The starting design was an antibody Fv modelled against an SRPBCC family protein from Bacteroidota. All structures and effects on binding here are a prediction model's best guesses, not measurements.

Target: MKTIKEKISKELDASPDKVWEVISAVGGVDKWFGSMIKSCKVENGKRFCQTADGIDLVEDILEVNHETKTFRFAIPKQDMLPVEDIVEIMVVRDADNGRATVDWSGSFKATEENGKIAKEAFKNLWTMGLEEMENYIQQNL

Starting Fv: VH: QITLKESGPTLVKPTQTLTLTCTFSGFDFSTSFGIISWIRQPPGKALEWLALITFLDVTSNNPSLKSRLTVTKDTSKNQVVLTMTNMDPVDTATYYCARRRSAFNIDYWGQGTLVTVSS VL: DIQMTQSPSSLSTSVGDRVTITCRASQGISNRLAWYQQKPGKAPKLLIYEASTLQSGVASRFSGSGSGTDFTFTISSLQPEDVATYFCQQSYDFQWTFGQGTKLEIK

Predicted starting complex, target first:
Amino acid sequence: MKTIKEKISKELDASPDKVWEVISAVGGVDKWFGSMIKSCKVENGKRFCQTADGIDLVEDILEVNHETKTFRFAIPKQDMLPVEDIVEIMVVRDADNGRATVDWSGSFKATEENGKIAKEAFKNLWTMGLEEMENYIQQNL
Amino acid sequence: QITLKESGPTLVKPTQTLTLTCTFSGFDFSTSFGIISWIRQPPGKALEWLALITFLDVTSNNPSLKSRLTVTKDTSKNQVVLTMTNMDPVDTATYYCARRRSAFNIDYWGQGTLVTVSS
Amino acid sequence: DIQMTQSPSSLSTSVGDRVTITCRASQGISNRLAWYQQKPGKAPKLLIYEASTLQSGVASRFSGSGSGTDFTFTISSLQPEDVATYFCQQSYDFQWTFGQGTKLEIK
């Protein structure tokens, strides 16, 4: 088992404040990432999500920093990928023309073989998530 | 109810390419966090994992067969397709597709299809 | 890859007997091991996952134990319907590997 890290960066056609409003709400993932998340609630520093195919996820909320526009959370236990100790970070940065760049990164422990598959799965999932977040903001905010 | 069914030729000649289709129902692969795997079992022998594909378009092939295997999907038809090149009599086996709901187990298997490779 | 060595290769015993099958992994796999039952002409059926967790709908006479490299599957009292081949499978990584199987018969 070794620690593996991955990151994407994507410019969204939305302002940093609007993007941060969505991320910092912590809840509402089912509204902006509805293809993957069916329900989402926040209670006692945790985010409880159910995936579209009925898998329950419990996420620990580690940081919501409005000054740095940084949201950090952990998924301590999950059975969807053979990885452990997932920690994810989303950072909103200013981009040109009033737009935002979102950095979505994470770390996890896995075997080398599992790590190869998981890195690509996370990149694809995060890319899909940011595309849907952009669409949600454009249609609703 | 979730089902998977393998379809394709039951007899192929040595050197030909095998194409098998897994058709599934009871779930939509494009919206589920699932993994479809191909697994084979030669007569009287152990199961052998061949390949997987996720709905996120990540694939992985058994390294011993890597250059011979391709897995693709057609989400509009709820299908995953296995292509295996340069078939040989030692590749005679029952071929299964299987759904993996979690990292640790397979929750649904197809019934299997026997593929015989001979002249 | 992770090799799974299963023993015995076959076993013939009587209804009501206790059956024990072992599986050894070539490296530590934590509790990431599953046991399957396969009857002739049928796909495998999952019995136990995570070494000791009984799959829903599976009879309580089936059990599993172990962690690391050495795992044991037990049928506490053999029934006629338990005639089958039993396989272990490591689920530690995506490149699943299976034991050679144990063919269980009734005398």

Numbering is sequential along each chain. H: and L: mark the antibody's heavy and light chains, and unprefixed residues belong to the target.

CDR-H1 set H:Phe33 against Met36, Asp53 and Met80 in the target's loops, while CDR-H2 lay along the helix spanning Ile117 to Leu125. CDR-H3 met the loop from Asp79 to Pro82, and CDR-L3 covered Pro82, Thr111, Asn114 and Ile117. Two pairs of acidic residues sat close together: L:Glu50 with Asp79, and L:Asp93 with Glu113. Each design was built on the best one so far, called the baseline.

## Design 1: H:F33H + H:S60M

H:Phe33 lay against Met36, Asp53 and Met80, and H:Ser60 touched Ile117. Predicted binding was reduced. Both replacements kept those contacts, and the histidine added Thr51. A polar ring may have suited the two target methionines less well than phenylalanine, though either substitution could have been responsible.

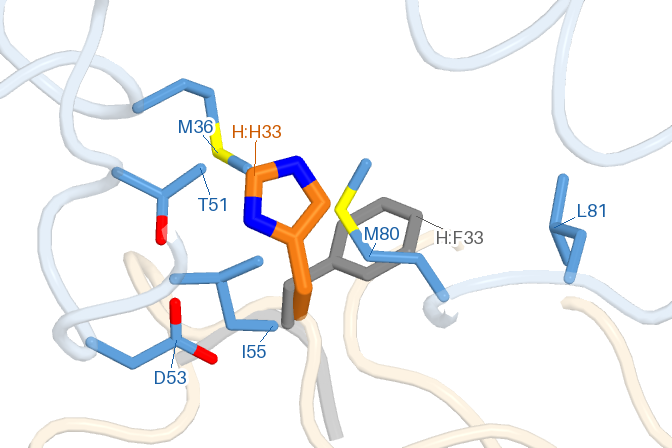
H:F33H beside Met36, Asp53 and Met80, with the old side chain gray, the new one orange and target residues blue. The close-ups each come from a single predicted structure, whose polar contacts are dashed; only those that persist from model to model count as bonds in the text.

## Design 2: H:D57N + H:F104K

H:Asp57 had no consistent target contact, while H:Phe104 rested on Asp79. The pair was computed to be unfavorable. H:Asn57 remained uninvolved, and H:Lys104 formed a salt bridge with Asp79. The contacts did not explain the loss, although salt bridges often fail to repay the cost of desolvating their charges.

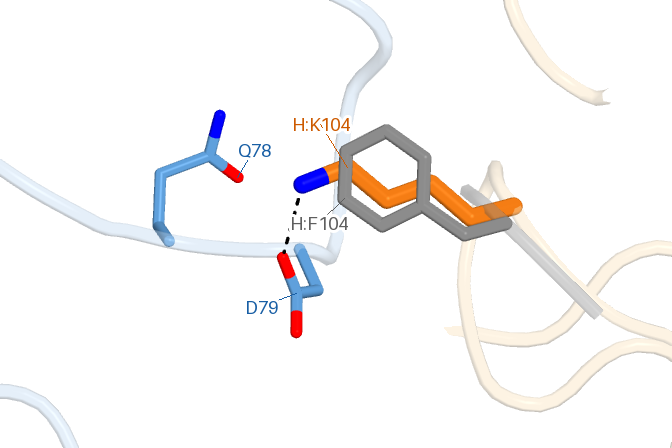
H:F104K with Gln78 and Asp79.

## Design 3: H:V58M + H:A103Y

H:Val58 contacted Ile117, Glu120 and Ala121. H:Ala103 sat against Leu81 and Pro82 and shared a backbone-to-backbone hydrogen bond with Asp79. The combination was predicted to be strongly deleterious.

Both larger residues kept their packing partners, but the bond to Asp79 disappeared, as did one between H:Leu56 and Asn124. The extra bulk probably prevented the loops from seating closely.

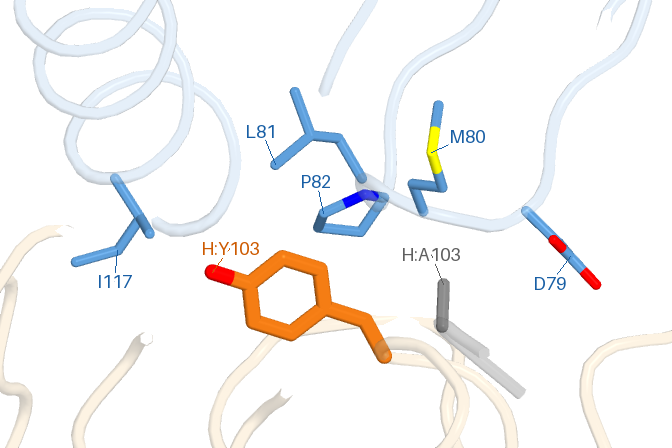
H:A103Y beside the loop from Asp79 to Pro82.

## Design 4: H:S32Y + H:F104R

H:Ser32 touched Asp53, and H:Phe104 touched Asp79. Predicted binding was essentially unchanged, so the baseline stayed. H:Tyr32 only grazed Asp53, and H:Arg104 brushed Asp79, Pro82 and Glu84. A positive charge near these acids apparently offered little.

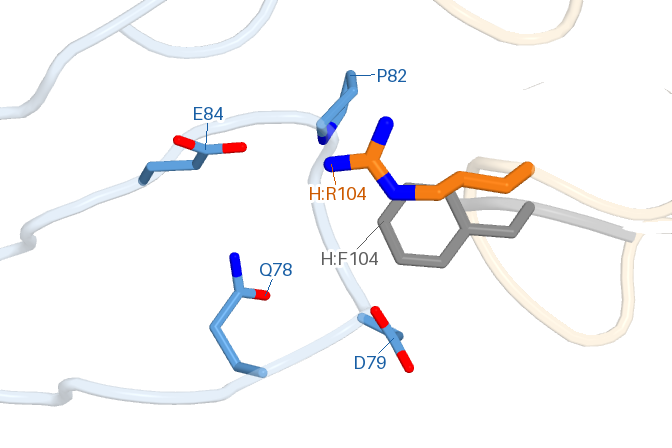
H:F104R with Asp79, Pro82 and Glu84.

## Design 5: L:S91G + L:Y92F

L:Ser91 made no persistent contact, while L:Tyr92 leaned on Thr111 and made a backbone hydrogen bond to Asn114. The pair was predicted to be neutral and was not kept. L:Gly91 stayed out of contact and L:Phe92 preserved both interactions, suggesting that the tyrosine hydroxyl was dispensable.

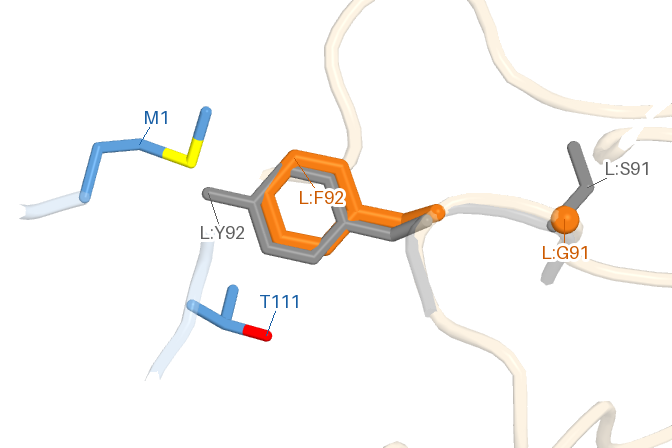
L:S91G + L:Y92F with Met1 and Thr111.

## Design 6: H:S60W + L:Y92I

H:Ser60 met Ile117, and L:Tyr92 engaged Thr111 and Asn114. These substitutions were expected to reduce affinity. H:Trp60 reached Glu113 as well as Ile117, but L:Ile92 lost Thr111 and the hydrogen bond, only skimming Pro82 and Asn114. Together with design 5, this suggested that an aromatic ring mattered at L:92, although the tryptophan may also have carried a cost.

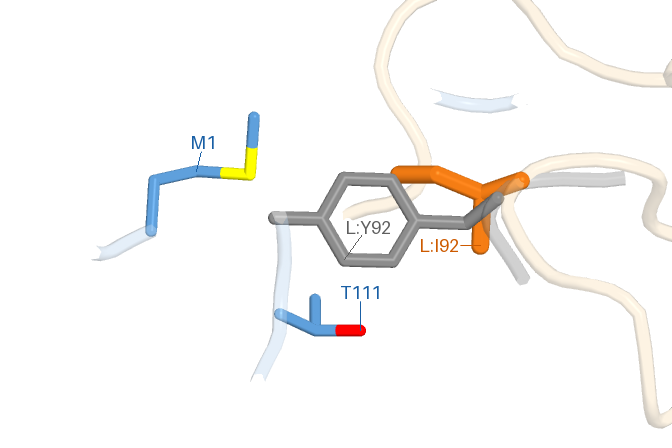
L:Y92I with Met1 and Thr111.

## Design 7: L:D93L + L:F94L

L:Asp93 sat near the like-charged Glu113. L:Phe94 contacted Pro82, Asn114 and Ile117, with a backbone hydrogen bond to Asn114. Predicted binding was improved, and this design replaced the starting Fv as the baseline.

L:Leu93 settled against Thr111 and Glu113, while L:Leu94 retained Pro82, Ile117 and the hydrogen bond. L:Glu50 also no longer sat close to Asp79. Trading charge repulsion for packing was a plausible reason, but neither leucine was tested alone.

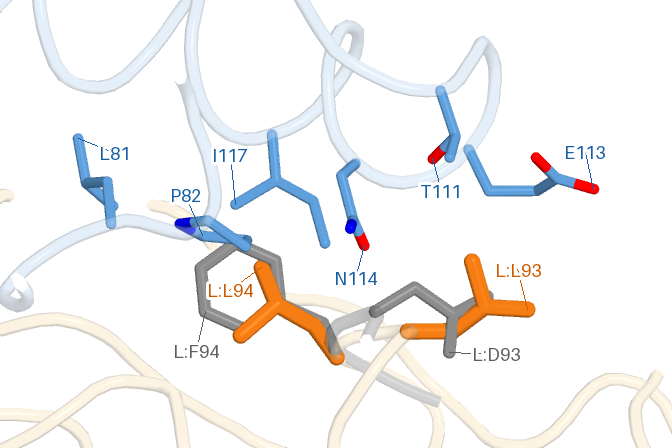
L:D93L + L:F94L with Pro82, Thr111, Glu113, Asn114 and Ile117.

## Design 8: H:L56R + H:S60D

H:Leu56 lay against Ala121, Asn124 and Leu125, and H:Ser60 against Ile117. The pair was computed to be favorable and joined the baseline.

H:Arg56 kept the backbone hydrogen bond to Asn124, gave up Ala121 and extended to Met128. H:Phe55 picked up Ala121 and Leu125, and H:Asp60 still touched Ile117. The arginine formed no salt bridge, so broader coverage of the helix may have explained the gain, which came despite L:Glu50 again approaching Asp79.

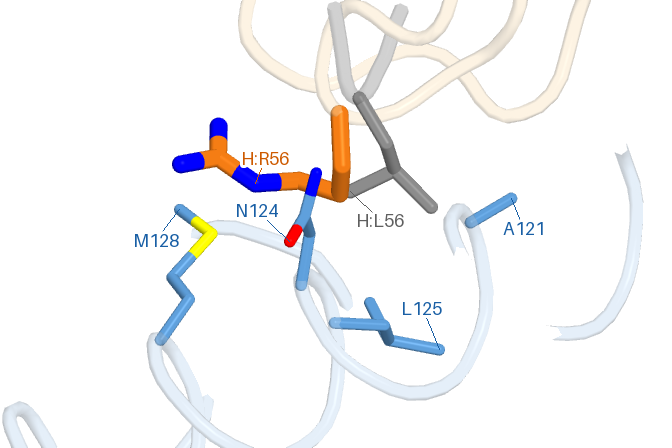
H:L56R with Ala121, Asn124, Leu125 and Met128.

## Design 9: H:D60A + L:L93F

H:Asp60 contacted Ile117, and L:Leu93 spanned Thr111 and Glu113. Predicted binding was sharply reduced. H:Ala60 kept Ile117, but L:Phe93 lost Glu113 and H:Phe55 lost Ala121, while L:Arg32 gained a salt bridge with Glu84. A poorer fit along the helix was possible, though these modest changes did not fully explain so large a drop.

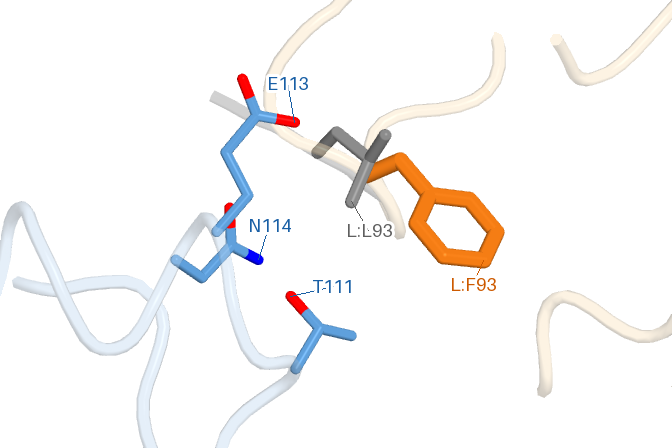
L:L93F with Thr111, Glu113 and Asn114.

## Design 10: H:S32P + H:S102L

In this baseline, H:Ser32 hydrogen-bonded to Asp53, and H:Ser102 only grazed Asp79. The substitutions were computed to be highly unfavorable. The antibody could not be placed reliably, so its new contacts were unknown. Proline removes a hydroxyl and restricts the backbone, and leucine may have crowded the Asp79 loop.

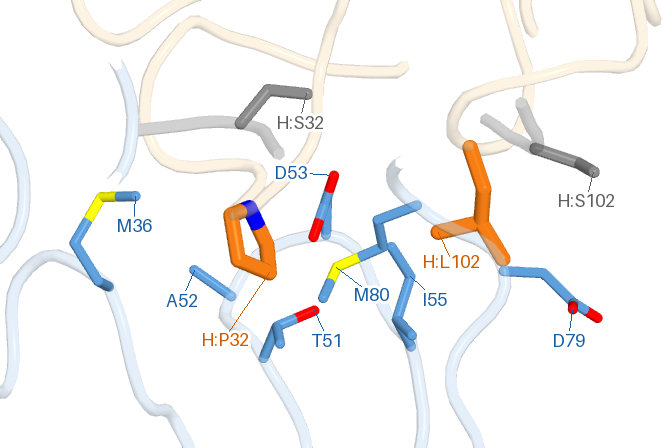
H:S32P + H:S102L laid onto the baseline's pose, with Met36, Asp53 and Asp79.

## Design 11: H:R56L + H:S102A

H:Arg56 ran along Asn124, Leu125 and Met128, while H:Ser102 brushed Asp79. This pair was predicted to be deleterious. The restored leucine regained Ala121 but lost Met128, and H:Ala102 remained marginal. Elsewhere, H:Phe33 lost Leu125, H:Phe55 lost Leu81 and H:Thr31 lost Ser35. This supported a role for the arginine in design 8, without isolating it.

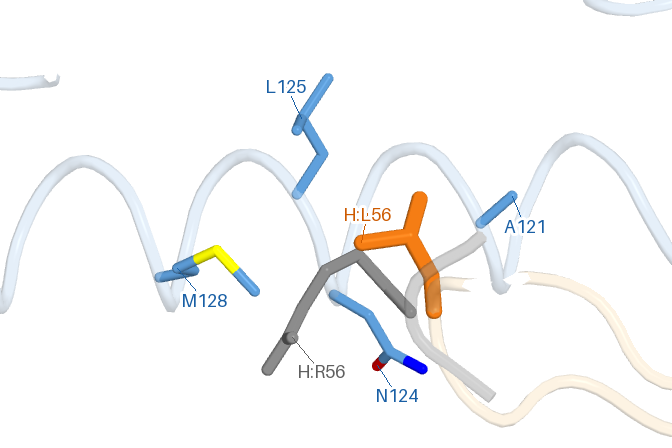
H:R56L with Ala121, Asn124, Leu125 and Met128.

## Design 12: H:S32G + H:F33L

H:Ser32 hydrogen-bonded to Asp53, and H:Phe33 nestled among Met36, Thr51, Met80 and Leu125. The change was expected to reduce affinity greatly.

H:Gly32 switched to a backbone hydrogen bond with Ser35. H:Leu33 kept both methionines but lost Thr51 and Leu125, and H:Phe55 and H:Arg56 also shed contacts. Leucine probably filled the space less completely, while glycine may have loosened the loop.

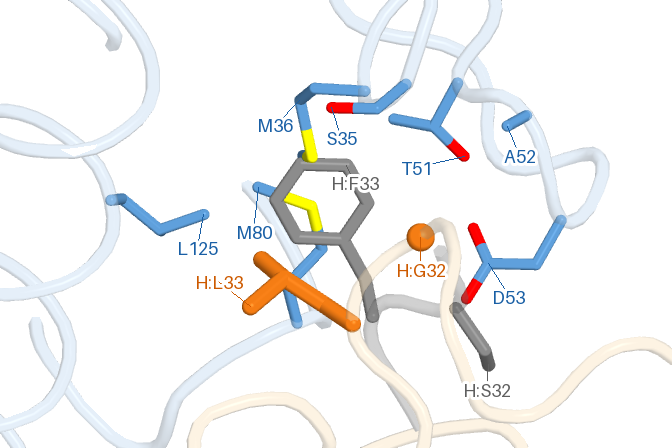
H:S32G + H:F33L with Ser35, Met36, Asp53, Met80 and Leu125.

## Design 13: H:F33Q + L:L94Y

H:Phe33 occupied the methionine-lined patch, and L:Leu94 touched Pro82, Asn114 and Ile117. Predicted binding was greatly reduced, and no dependable binding geometry emerged. Glutamine would have put a polar amide in largely nonpolar surroundings. The tyrosine's share was unclear, since phenylalanine had fitted at L:94 earlier.

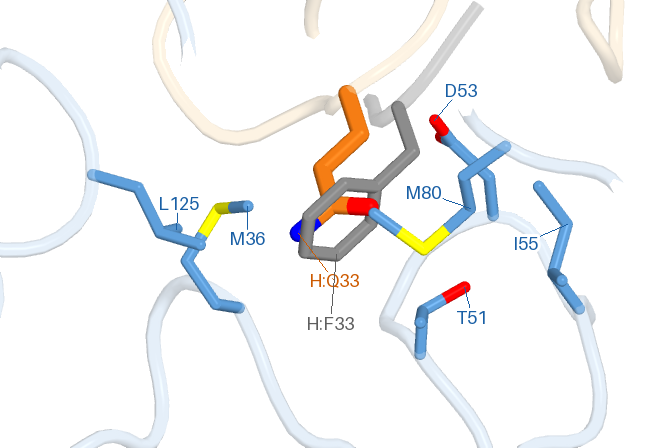
H:F33Q with Met36, Thr51, Met80 and Leu125.

## Design 14: H:F33I + H:F55H

H:Phe33 contacted Met36, Thr51, Met80 and Leu125, while H:Phe55 covered Leu81, Ala121 and Leu125. The pair was predicted to be severely deleterious. The modelled complex was too uncertain to read, but replacing both phenyl rings plausibly disrupted a shared hydrophobic cluster.

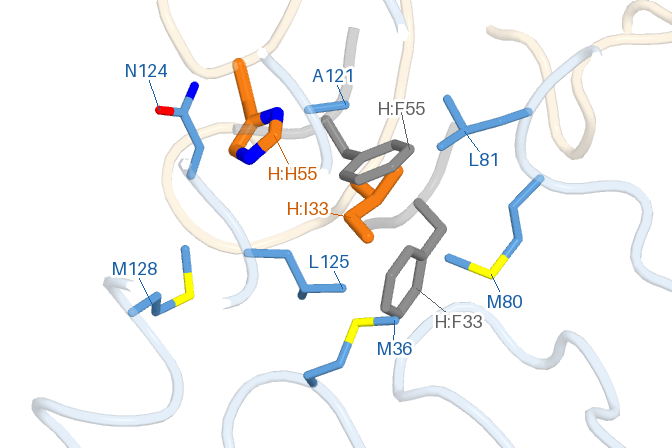
H:F33I + H:F55H with Met36, Met80, Leu81, Ala121 and Leu125.

## Design 15: H:G34V + H:S102T

H:Gly34 and H:Ser102 made only glancing contact with Asp53 and Asp79, respectively. The substitutions were expected to enhance affinity, and both entered the baseline.

H:Thr102 now rested against Asp79, while H:Val34 still hardly reached Asp53. L:Glu50 was no longer close to Asp79, although H:Ser32 lost its hydrogen bond and H:Phe55 lost Leu125. The beta-branched residues may have steadied their loops, with threonine adding some packing.

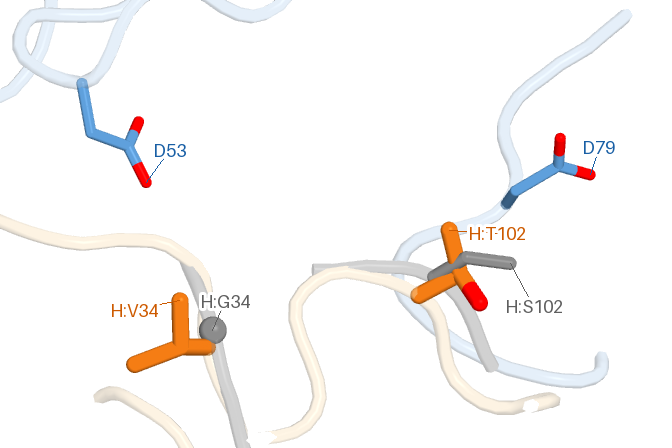
H:G34V + H:S102T with Asp53 and Asp79.

## Design 16: H:V58M + H:F104D

H:Val58 sat against Ile117, Glu120 and Ala121, and H:Phe104 against Asp79 and Pro82. The result was computed to be strongly unfavorable, with no trustworthy placement of the antibody. The new aspartate probably repelled Asp79. H:V58M had also featured in the large loss of design 3, making it a suspect too.

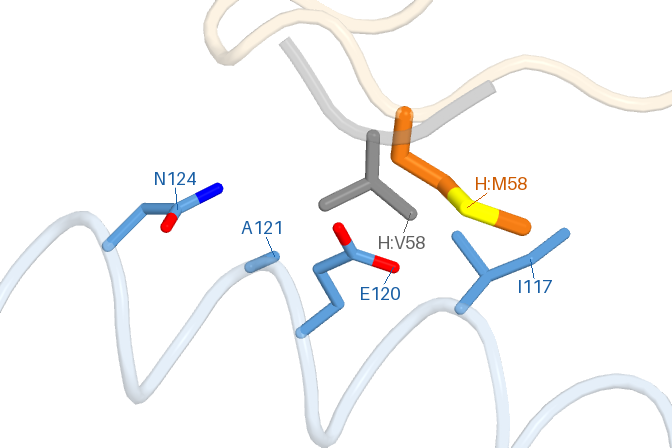
H:V58M with Ile117, Glu120, Ala121 and Asn124.

## What the predictions favored

Design 15 was the best overall, with predicted binding greatly improved over the start. It carried H:G34V + H:L56R + H:S60D + H:S102T + L:D93L + L:F94L. Its confidently modelled interface also included a salt bridge from H:Arg101 to Asp53 and a hydrogen bond to that aspartate's backbone.

Final Fv: VH: QITLKESGPTLVKPTQTLTLTCTFSGFDFSTSFVIISWIRQPPGKALEWLALITFRDVTDNNPSLKSRLTVTKDTSKNQVVLTMTNMDPVDTATYYCARRRTAFNIDYWGQGTLVTVSS VL: DIQMTQSPSSLSTSVGDRVTITCRASQGISNRLAWYQQKPGKAPKLLIYEASTLQSGVASRFSGSGSGTDFTFTISSLQPEDVATYFCQQSYLLQWTFGQGTKLEIK

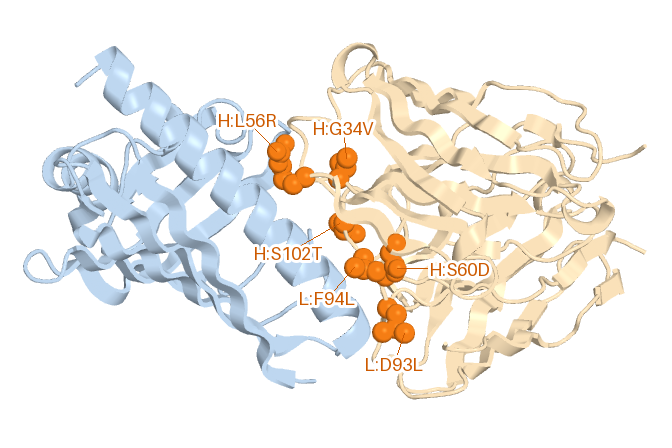
The final complex, with the target pale blue, the antibody pale orange and side chains that differ from the start as orange spheres.

Because substitutions always came in pairs, preferences at single positions remained inferences. The predictions favored a hydrophobic center, with the rings of H:Phe33 and H:Phe55 covering Met36, Met80, Leu81, Ala121 and Leu125. Along the helix, they favored the long H:Arg56 reaching Met128, with compact H:Val58 and H:Asp60 at Ile117. At the Asp79 loop, they favored H:Thr102 and a small H:Ala103 that allowed backbone hydrogen bonding, with H:Phe104 alongside. In the light chain, they favored an aromatic ring at L:92 and leucines at L:93 and L:94, preserving the backbone bonds to Asn114.

They argued against replacing H:Phe33, putting proline or glycine at H:32, adding bulk at H:58 or H:103, and placing acids beside Asp79 or Glu113. Nor did they reward a positive charge at H:104: close packing and intact backbone hydrogen bonds appeared to matter more than an added salt bridge.